The target is a WXG100 family type VII secretion target from Streptosporangiales.

Target sequence: MDDQLVPNPRHARLKNLLAEAEDRAHEVRTAYRDALTAMRSQTVWTGPTAEKWADELEEQHRRLVRLAQRVVDAIEVELHRHPAMVTRSEADAARRELAGRI

Starting binder sequence: QLKKKYEDLLKFLIKDVEEMQKLNDEIKERFEKFMKYINKSPSKKKKNEERRFLENIAEKLDKQEEELEEMKEELEEELELDKE

Co-folded model of the target and the binder:
Amino acid sequence: MDDQLVPNPRHARLKNLLAEAEDRAHEVRTAYRDALTAMRSQTVWTGPTAEKWADELEEQHRRLVRLAQRVVDAIEVELHRHPAMVTRSEADAARRELAGRI
Amino acid sequence: QLKKKYEDLLKFLIKDVEEMQKLNDEIKERFEKFMKYINKSPSKKKKNEERRFLENIAEKLDKQEEELEEMKEELEEELELDKE
């Protein structure tokens, strides 16, 4: 009976957090794609000023993408430190450690 | 302790999200300055096209700001659950 494995509450919460972070990272990666494409096409405005703003937007977008990926990666590292299935005793301990609001 | 390591991770992630919020604010500020530049253009037709393009970008920046705030709130809620 106590050899039965149940879901690990800490793993489950990290998995949910990872899913949210991956959704946000996807939005960050795609958020300015159309804007950058339009700026580079020069169909809306042209010249050195337009090129400068496109370059600056692209640089800042790349920094945002790097930060979003770092968040995802950090959560993934922590997730892999916690097995998905644990004993009931271990799950009960994890719930108490997670501030007992369960 | 595992609880302390988890709390440190959450605090680190919150700082990264705050940095992303700061970068998003900087992008919004640059587009506002570019809007002032566009408003000085003598061509009304070109000005309207550029204004619509920048308004679309501003909508995406506002959506991104909302999503980053939601992510931060989720991390802060997770951190509050660990403090007890």

All structures and binding effects here are model predictions, and experiments might show something different.

## Variant 1

In the binder's first helix, Arg30 packs on target Trp53 and forms a salt bridge with Glu56, while the binder's loop residue Leu81 grazes target Arg13. What does R30G/L81F do?

Prediction: The pair is expected to be tolerated, with no real gain, and is not kept. Gly30 loses the salt bridge and most of the Trp53 contact, while Phe81 packs on Arg13. The effects may cancel, or both may be small.

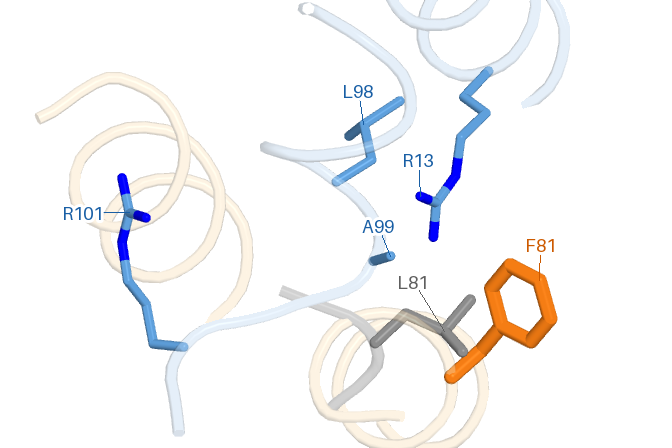
L81F beside target Arg13, Leu98, Ala99 and Arg101, with the old side chain gray, the new one orange and target residues blue. Dashes in these pictures mark polar contacts in a single prediction; only those that persist from model to model count as bonds in the text.

## Variant 2

Binder Phe34, in the first helix, rests on target Trp45 and Trp53. Binder Glu67, in the second, lies against target Arg24 and the like-charged Glu27. How does F34K/E67K fare?

Prediction: It is a poorer predicted binder and is dropped. No reliable bound arrangement emerges. Losing aromatic packing may matter in this background, but the two swaps cannot be judged separately here.

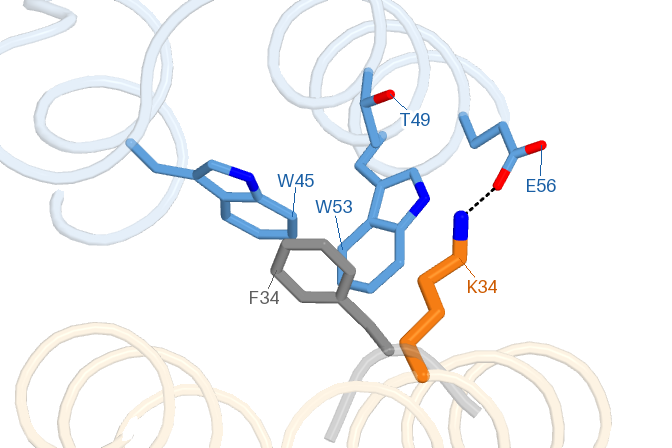
F34K with target Trp45, Thr49, Trp53 and Glu56.

## Variant 3

Binder Lys3 packs and hydrogen-bonds at target Glu97, and binder Glu74 sits against another acid, target Glu20. What follows from K3R/E74K?

Prediction: Expected affinity hardly moves, and the working design stays. Arg3 bonds to the Glu97 backbone and touches target Gly100, while Lys74 forms a salt bridge with Glu20. Turning that repulsion into attraction seems to earn little, perhaps because water screens the charges.

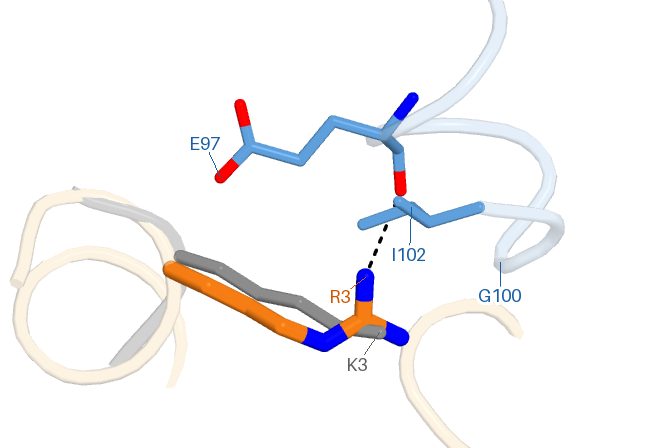
K3R near target Glu97, Gly100 and Ile102.

## Variant 4

Early in the first helix, binder Tyr6 packs on target Arg10 and Leu14. What is the effect of Y6L?

Prediction: The swap is expected to hurt and is discarded. The binder can no longer be placed with confidence, suggesting that the design at this stage relies on the ring's broad surface.

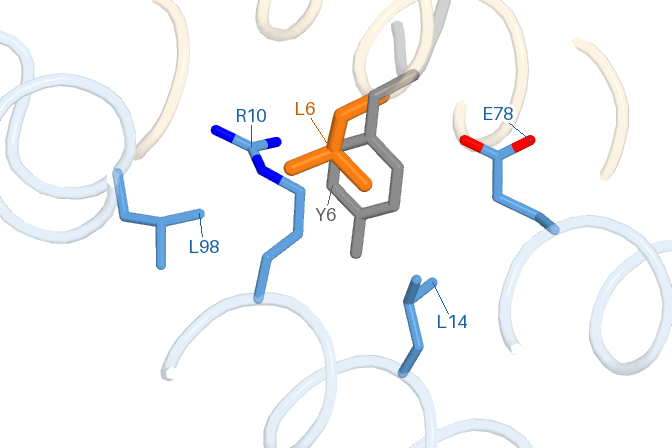
Y6L among target Arg10, Leu14, Glu78 and Leu98.

## Variant 5

Binder Leu54, in the second helix, has no lasting target contact, and the binder's final residue, Glu84, brushes target Ala99. What about L54E/E84H?

Prediction: The score is essentially level, so neither swap is adopted. Glu54 reaches target Trp45 and His84 meets target Gly100, while binder Gln64 leaves target Val28. The new contacts are probably too peripheral to count for much.

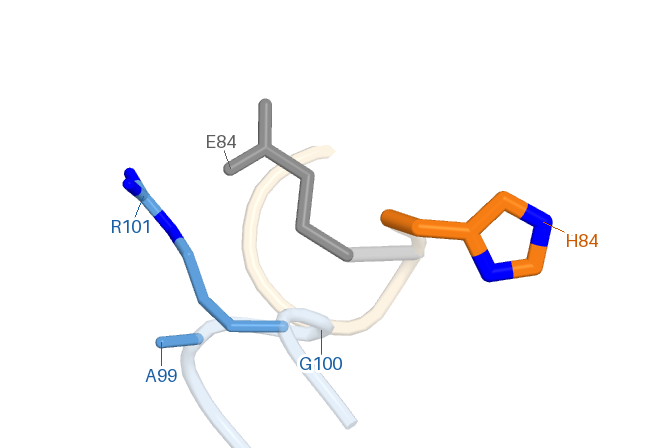
E84H beside target Ala99, Gly100 and Arg101.

## Variant 6

Binder Lys3 contacts target Glu97, and binder Glu67 lies against target Arg24 and Glu27. How does K3R/E67K compare?

Prediction: It is predicted to be neutral and is set aside. Arg3 only skims target Ile102, and binder Phe53 loses target Val44. Lys67 packs near the positive Arg24, apparently trading one repulsion for another. Its tolerance here points to F34K, alone or in combination, as the trouble in variant 2.

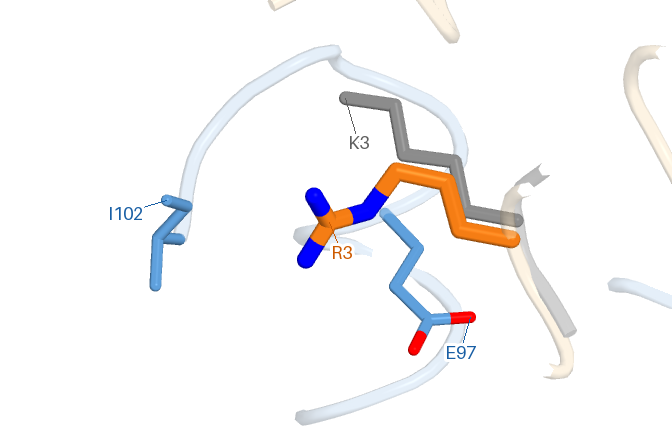
K3R with target Glu97 and Ile102.

## Variant 7

Midway along the first helix, binder Glu19 touches target Leu67, and binder Met20 packs on target Leu64, Leu67 and Ala68. Binder Glu78 forms a salt bridge with target Arg13. What does E19D/M20R/E78D do?

Prediction: The trio is expected to reduce affinity and is rejected. No dependable complex forms in the model. Pushing arginine's charge into a nonpolar patch is a likely cause, though the shorter acids could contribute.

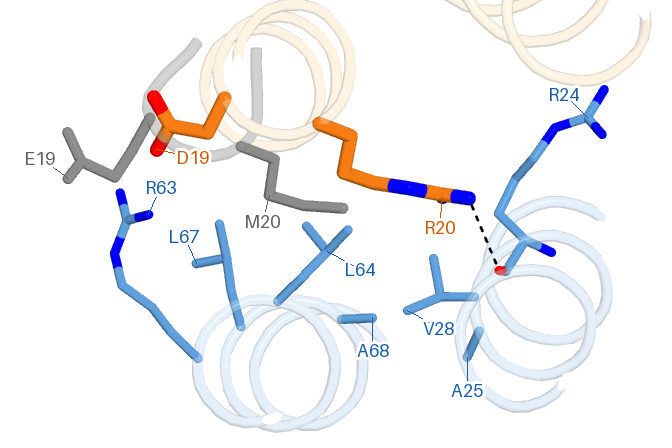
M20R and E19D near target Arg24, Val28, Arg63, Leu64, Leu67 and Ala68.

## Variant 8

Binder Leu13, in the first helix, packs on target Val71 and Ile75. What happens with L13V?

Prediction: Valine is predicted to be tolerated, but brings no advantage and is not retained. It keeps Val71 and loses Ile75, and binder Gln64 parts from target Val28. A smaller nonpolar side chain appears sufficient.

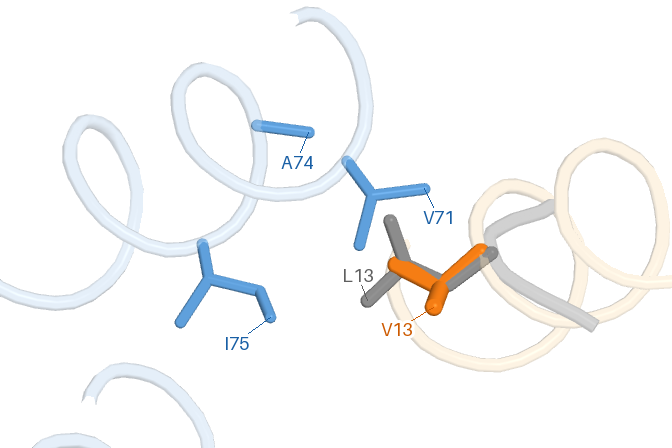
L13V facing target Val71, Ala74 and Ile75.

## Variant 9

Binder Leu23, also in the first helix, lies on target Arg63 and Leu64. How does L23I fare?

Prediction: It is expected to help and enters the working design. Ile23 keeps those partners and adds target Gln60. Binder Glu19 gains a salt bridge with Arg63, and binder Ile27 reaches target Leu57. Branching closer to the backbone may seat this stretch of helix more snugly.

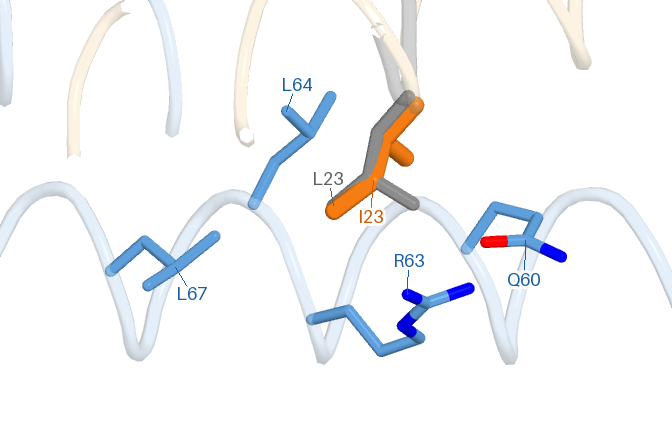
L23I against target Gln60, Arg63, Leu64 and Leu67.

## Variant 10

At the binder's N-terminal end, Leu2 makes only glancing contact with target Glu97. What comes of L2V?

Prediction: This variant is inferior by the score, so leucine stays. Val2 lightly brushes target Arg10, His82 and Glu97. These faint contacts do not explain the decline.

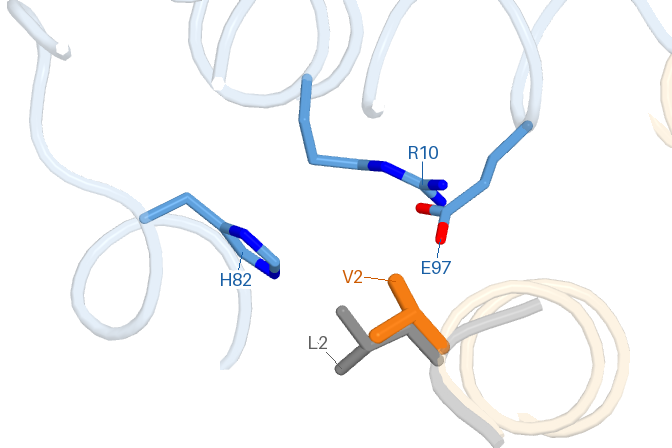
L2V near target Arg10, His82 and Glu97.

## Variant 11

Binder Leu13 covers target Val71 and Ile75, while binder Arg30 contacts target Trp53 and Glu56. What is the effect of L13K/R30Q?

Prediction: The pair is predicted to be severely damaging and is abandoned. The model finds no convincing way to bind. Since glycine at position 30 was tolerated in variant 1, the likelier culprit is lysine's charge on a hydrophobic surface, although it is not tested alone.

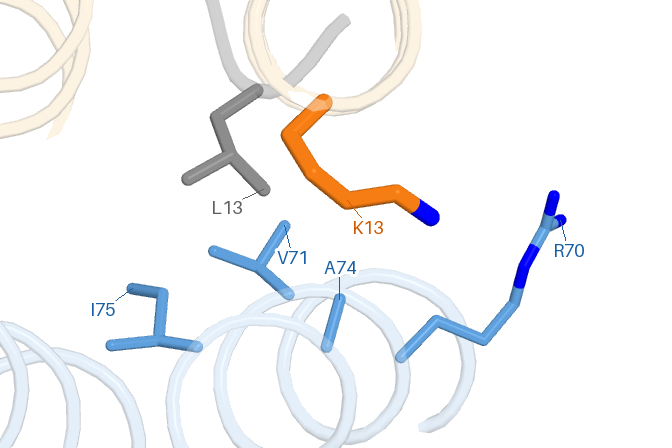
L13K facing target Arg70, Val71, Ala74 and Ile75.

## Variant 12

In the second helix, binder Leu61 packs on target Tyr32. What does L61V do?

Prediction: It is a far better predicted binder and becomes the working design. Val61 still packs on Tyr32, and binder Glu26 gains a hydrogen bond to target Gln60. The shorter side chain may let the helices settle closer to the target, though the contacts account for little of so large a gain.

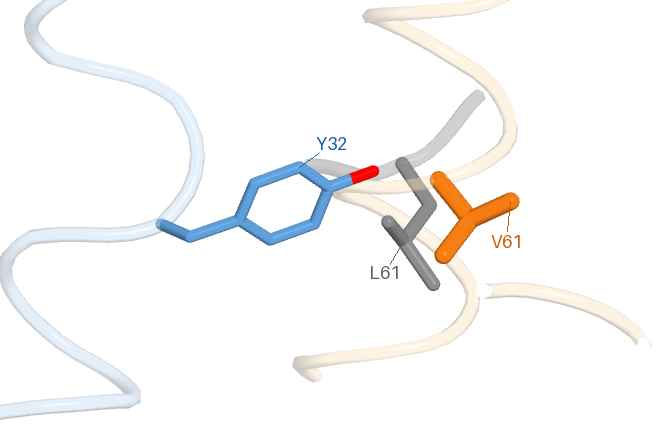
L61V against target Tyr32.

## Variant 13

Binder Glu50, in the second helix, lies on Val44 and Trp45 in a target loop. How does E50R compare?

Prediction: No appreciable change in affinity is expected, and glutamate remains. Arg50 keeps the packing and bonds to the Val44 backbone, while binder Phe53 loses Val44. A long side chain of either charge seems to serve.

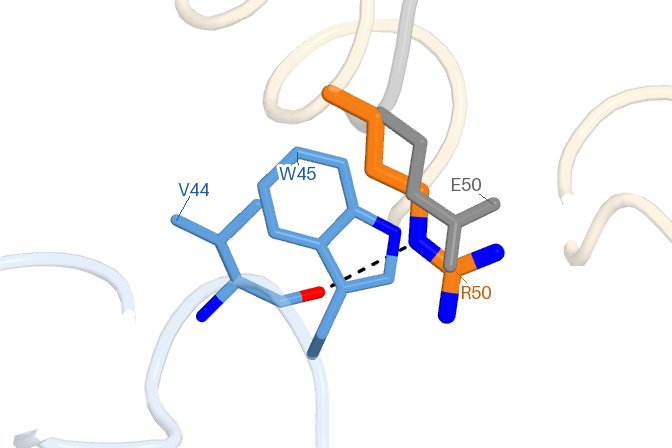
E50R beside target Val44 and Trp45.

## Variant 14

Along the second helix, binder Lys60 touches target Tyr32. Binder Glu74 forms a salt bridge with target Arg24 but sits close to the acidic Glu20. What follows from K60T/E74L?

Prediction: The pair is expected to enhance affinity, and both swaps are carried forward. Thr60 packs on target Ala31 and Tyr32, and Leu74 on target Leu17, Glu20 and Ala21. Nearby, binder Glu78 picks up Leu17 as binder Leu75 releases it. Charge reversal at 74 did little in variant 3, so added nonpolar packing is a plausible reason, but either swap could be responsible.

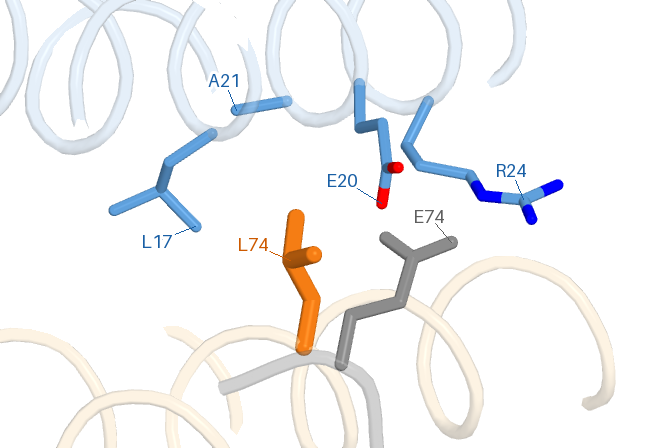
E74L among target Leu17, Glu20, Ala21 and Arg24.

## Variant 15

Binder Tyr6 now packs on target Leu14 and Glu78. What does Y6L do in this working design?

Prediction: Here it is predicted to be tolerated, without benefit, and is not kept. Leu6 holds Glu78 but loses Leu14, and binder Lys3 packs on target Glu97. The contrast with variant 4 suggests that the intervening swaps have made the ring less necessary.

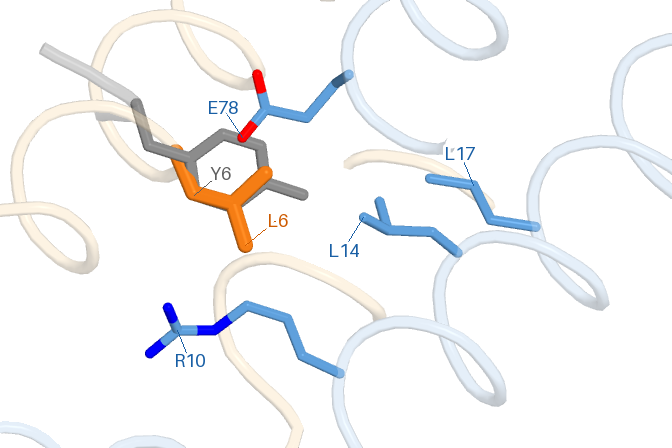
Y6L with target Arg10, Leu14, Leu17 and Glu78.

## Variant 16

Binder Lys3 now sits near the like-charged target Arg101. How does K3Q fare?

Prediction: The score barely shifts, and lysine stays. Gln3 grazes target Arg10 and Glu97, and binder Leu13 regains target Ile75. The repulsion was probably weak at this edge of the interface.

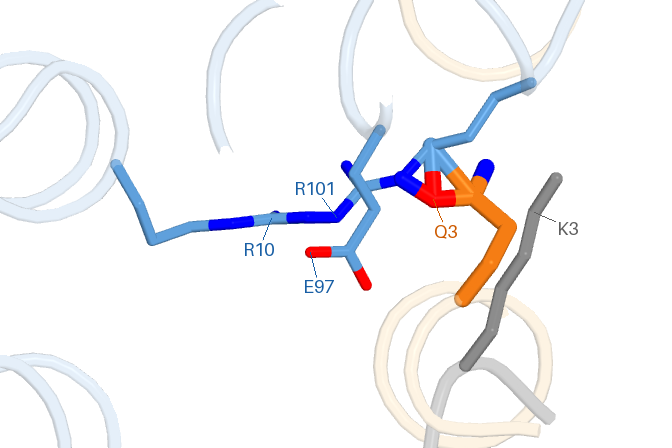
K3Q near target Arg10, Glu97 and Arg101.

## Variant 17

Binder Glu19 pairs with target Arg63 and touches Leu67, binder Phe31 packs on target Trp53, and binder Glu70 pairs with target Arg24. What about E19S/F31M/E70D?

Prediction: It is an equivalent predicted binder and is passed over. Ser19 gives up its salt bridge, but Met31 keeps Trp53 and Asp70 keeps Arg24. Binder Arg30 and Leu54 also pack on Trp53. Preserving nonpolar and acidic character at 31 and 70 may be enough.

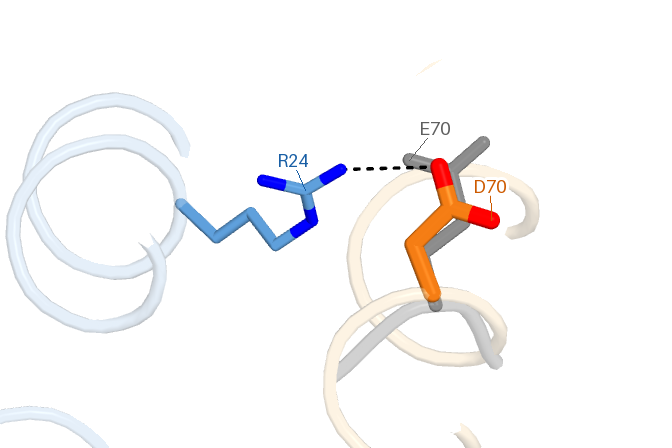
E70D with target Arg24.

## Variant 18

Binder Phe34 packs on target Trp45, Thr49 and Trp53, and binder Gln64 on target Val28, Ala31 and Tyr32. Binder Glu67 pairs with target Arg24 but lies near Glu27. What does F34K/Q64V/E67K do?

Prediction: This variant is superior by the score and becomes the working design. Lys34 lies on both tryptophans, Val64 on Val28 and Tyr32, and Lys67 on Arg24 and Glu27. Binder Leu68 also reaches Val28. Valine plausibly suits this nonpolar patch better than glutamine. Yet the background has also changed since the two lysines hurt in variant 2, so Q64V cannot take sole credit.

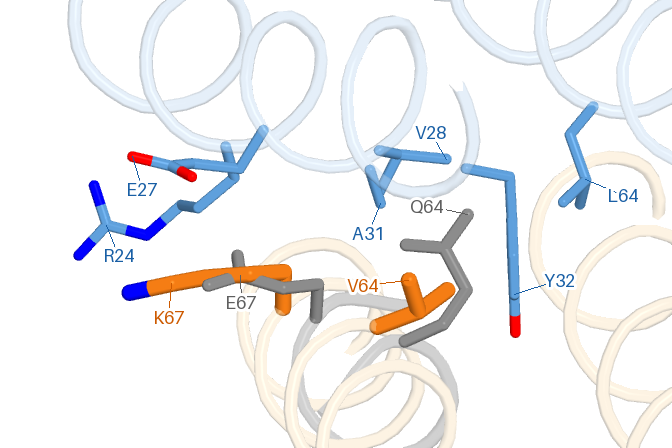
Q64V and E67K near target Arg24, Glu27, Val28, Ala31, Tyr32 and Leu64.

## Variant 19

Binder Lys3 and the binder's loop residue Glu80 both touch target Arg101, while binder Tyr6 packs on target Leu14 and Glu78. How does K3R/Y6L/E80K compare?

Prediction: The swaps are expected neither to help nor to hurt, and are not adopted. Arg3 skims target Glu97 and Arg101, Leu6 keeps only Glu78, and Lys80 has no stable partner. Binder Leu75 regains target Leu17. The contacts lost at the binder's ends appear dispensable by now.

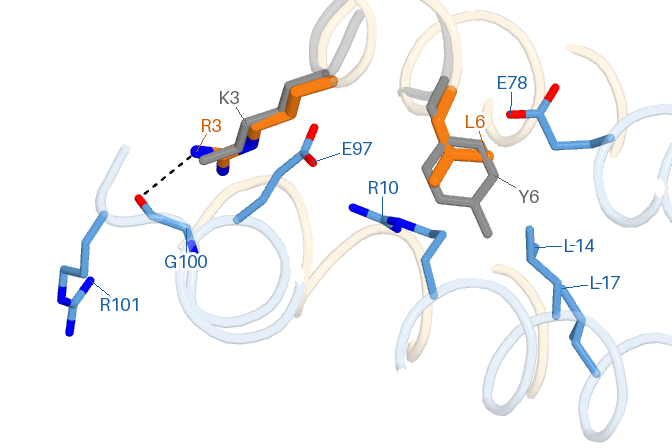
K3R and Y6L with target Arg10, Leu14, Leu17, Glu78, Glu97, Gly100 and Arg101.

## What the predictions favor

The best design is variant 18, which carries L23I/F34K/K60T/L61V/Q64V/E67K/E74L. It is a far better predicted binder than the start, with a confidently modelled interface.

Final binder sequence: QLKKKYEDLLKFLIKDVEEMQKINDEIKERFEKKMKYINKSPSKKKKNEERRFLENIAETVDKVEEKLEEMKELLEEELELDKE

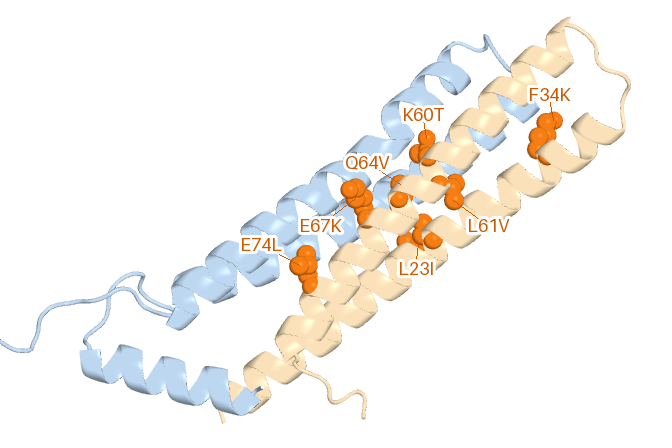
The final complex, with the target pale blue, the binder pale orange and side chains that differ from the start as orange spheres.

The predictions favor a nonpolar strip along the binder's first helix: leucine or valine at 13 against target Val71, methionine at 20 against target Leu64, Leu67 and Ala68, and isoleucine at 23 and 27 near target Gln60. Phenylalanine or methionine at 31 covers target Trp53.

On the second helix, they favor compact, branched side chains around target Val28, Ala31 and Tyr32. The evidence is clearest for binder Val61, while Thr60 and Val64 arrive with other swaps, as does Leu74 beside target Glu20. Binder Phe53 covers target Ala38, Met39 and Trp45.

Salt bridges flank this packing, including binder Asp16 with target Arg70 and binder Glu70 with target Arg24, but variants that rearrange edge charges mostly leave predicted affinity unchanged. The changes to avoid are a charge at binder position 13 or 20, judging from combined swaps, and valine at 2. Replacing binder Tyr6 or Phe34 appears safe only once the rest of the interface has improved.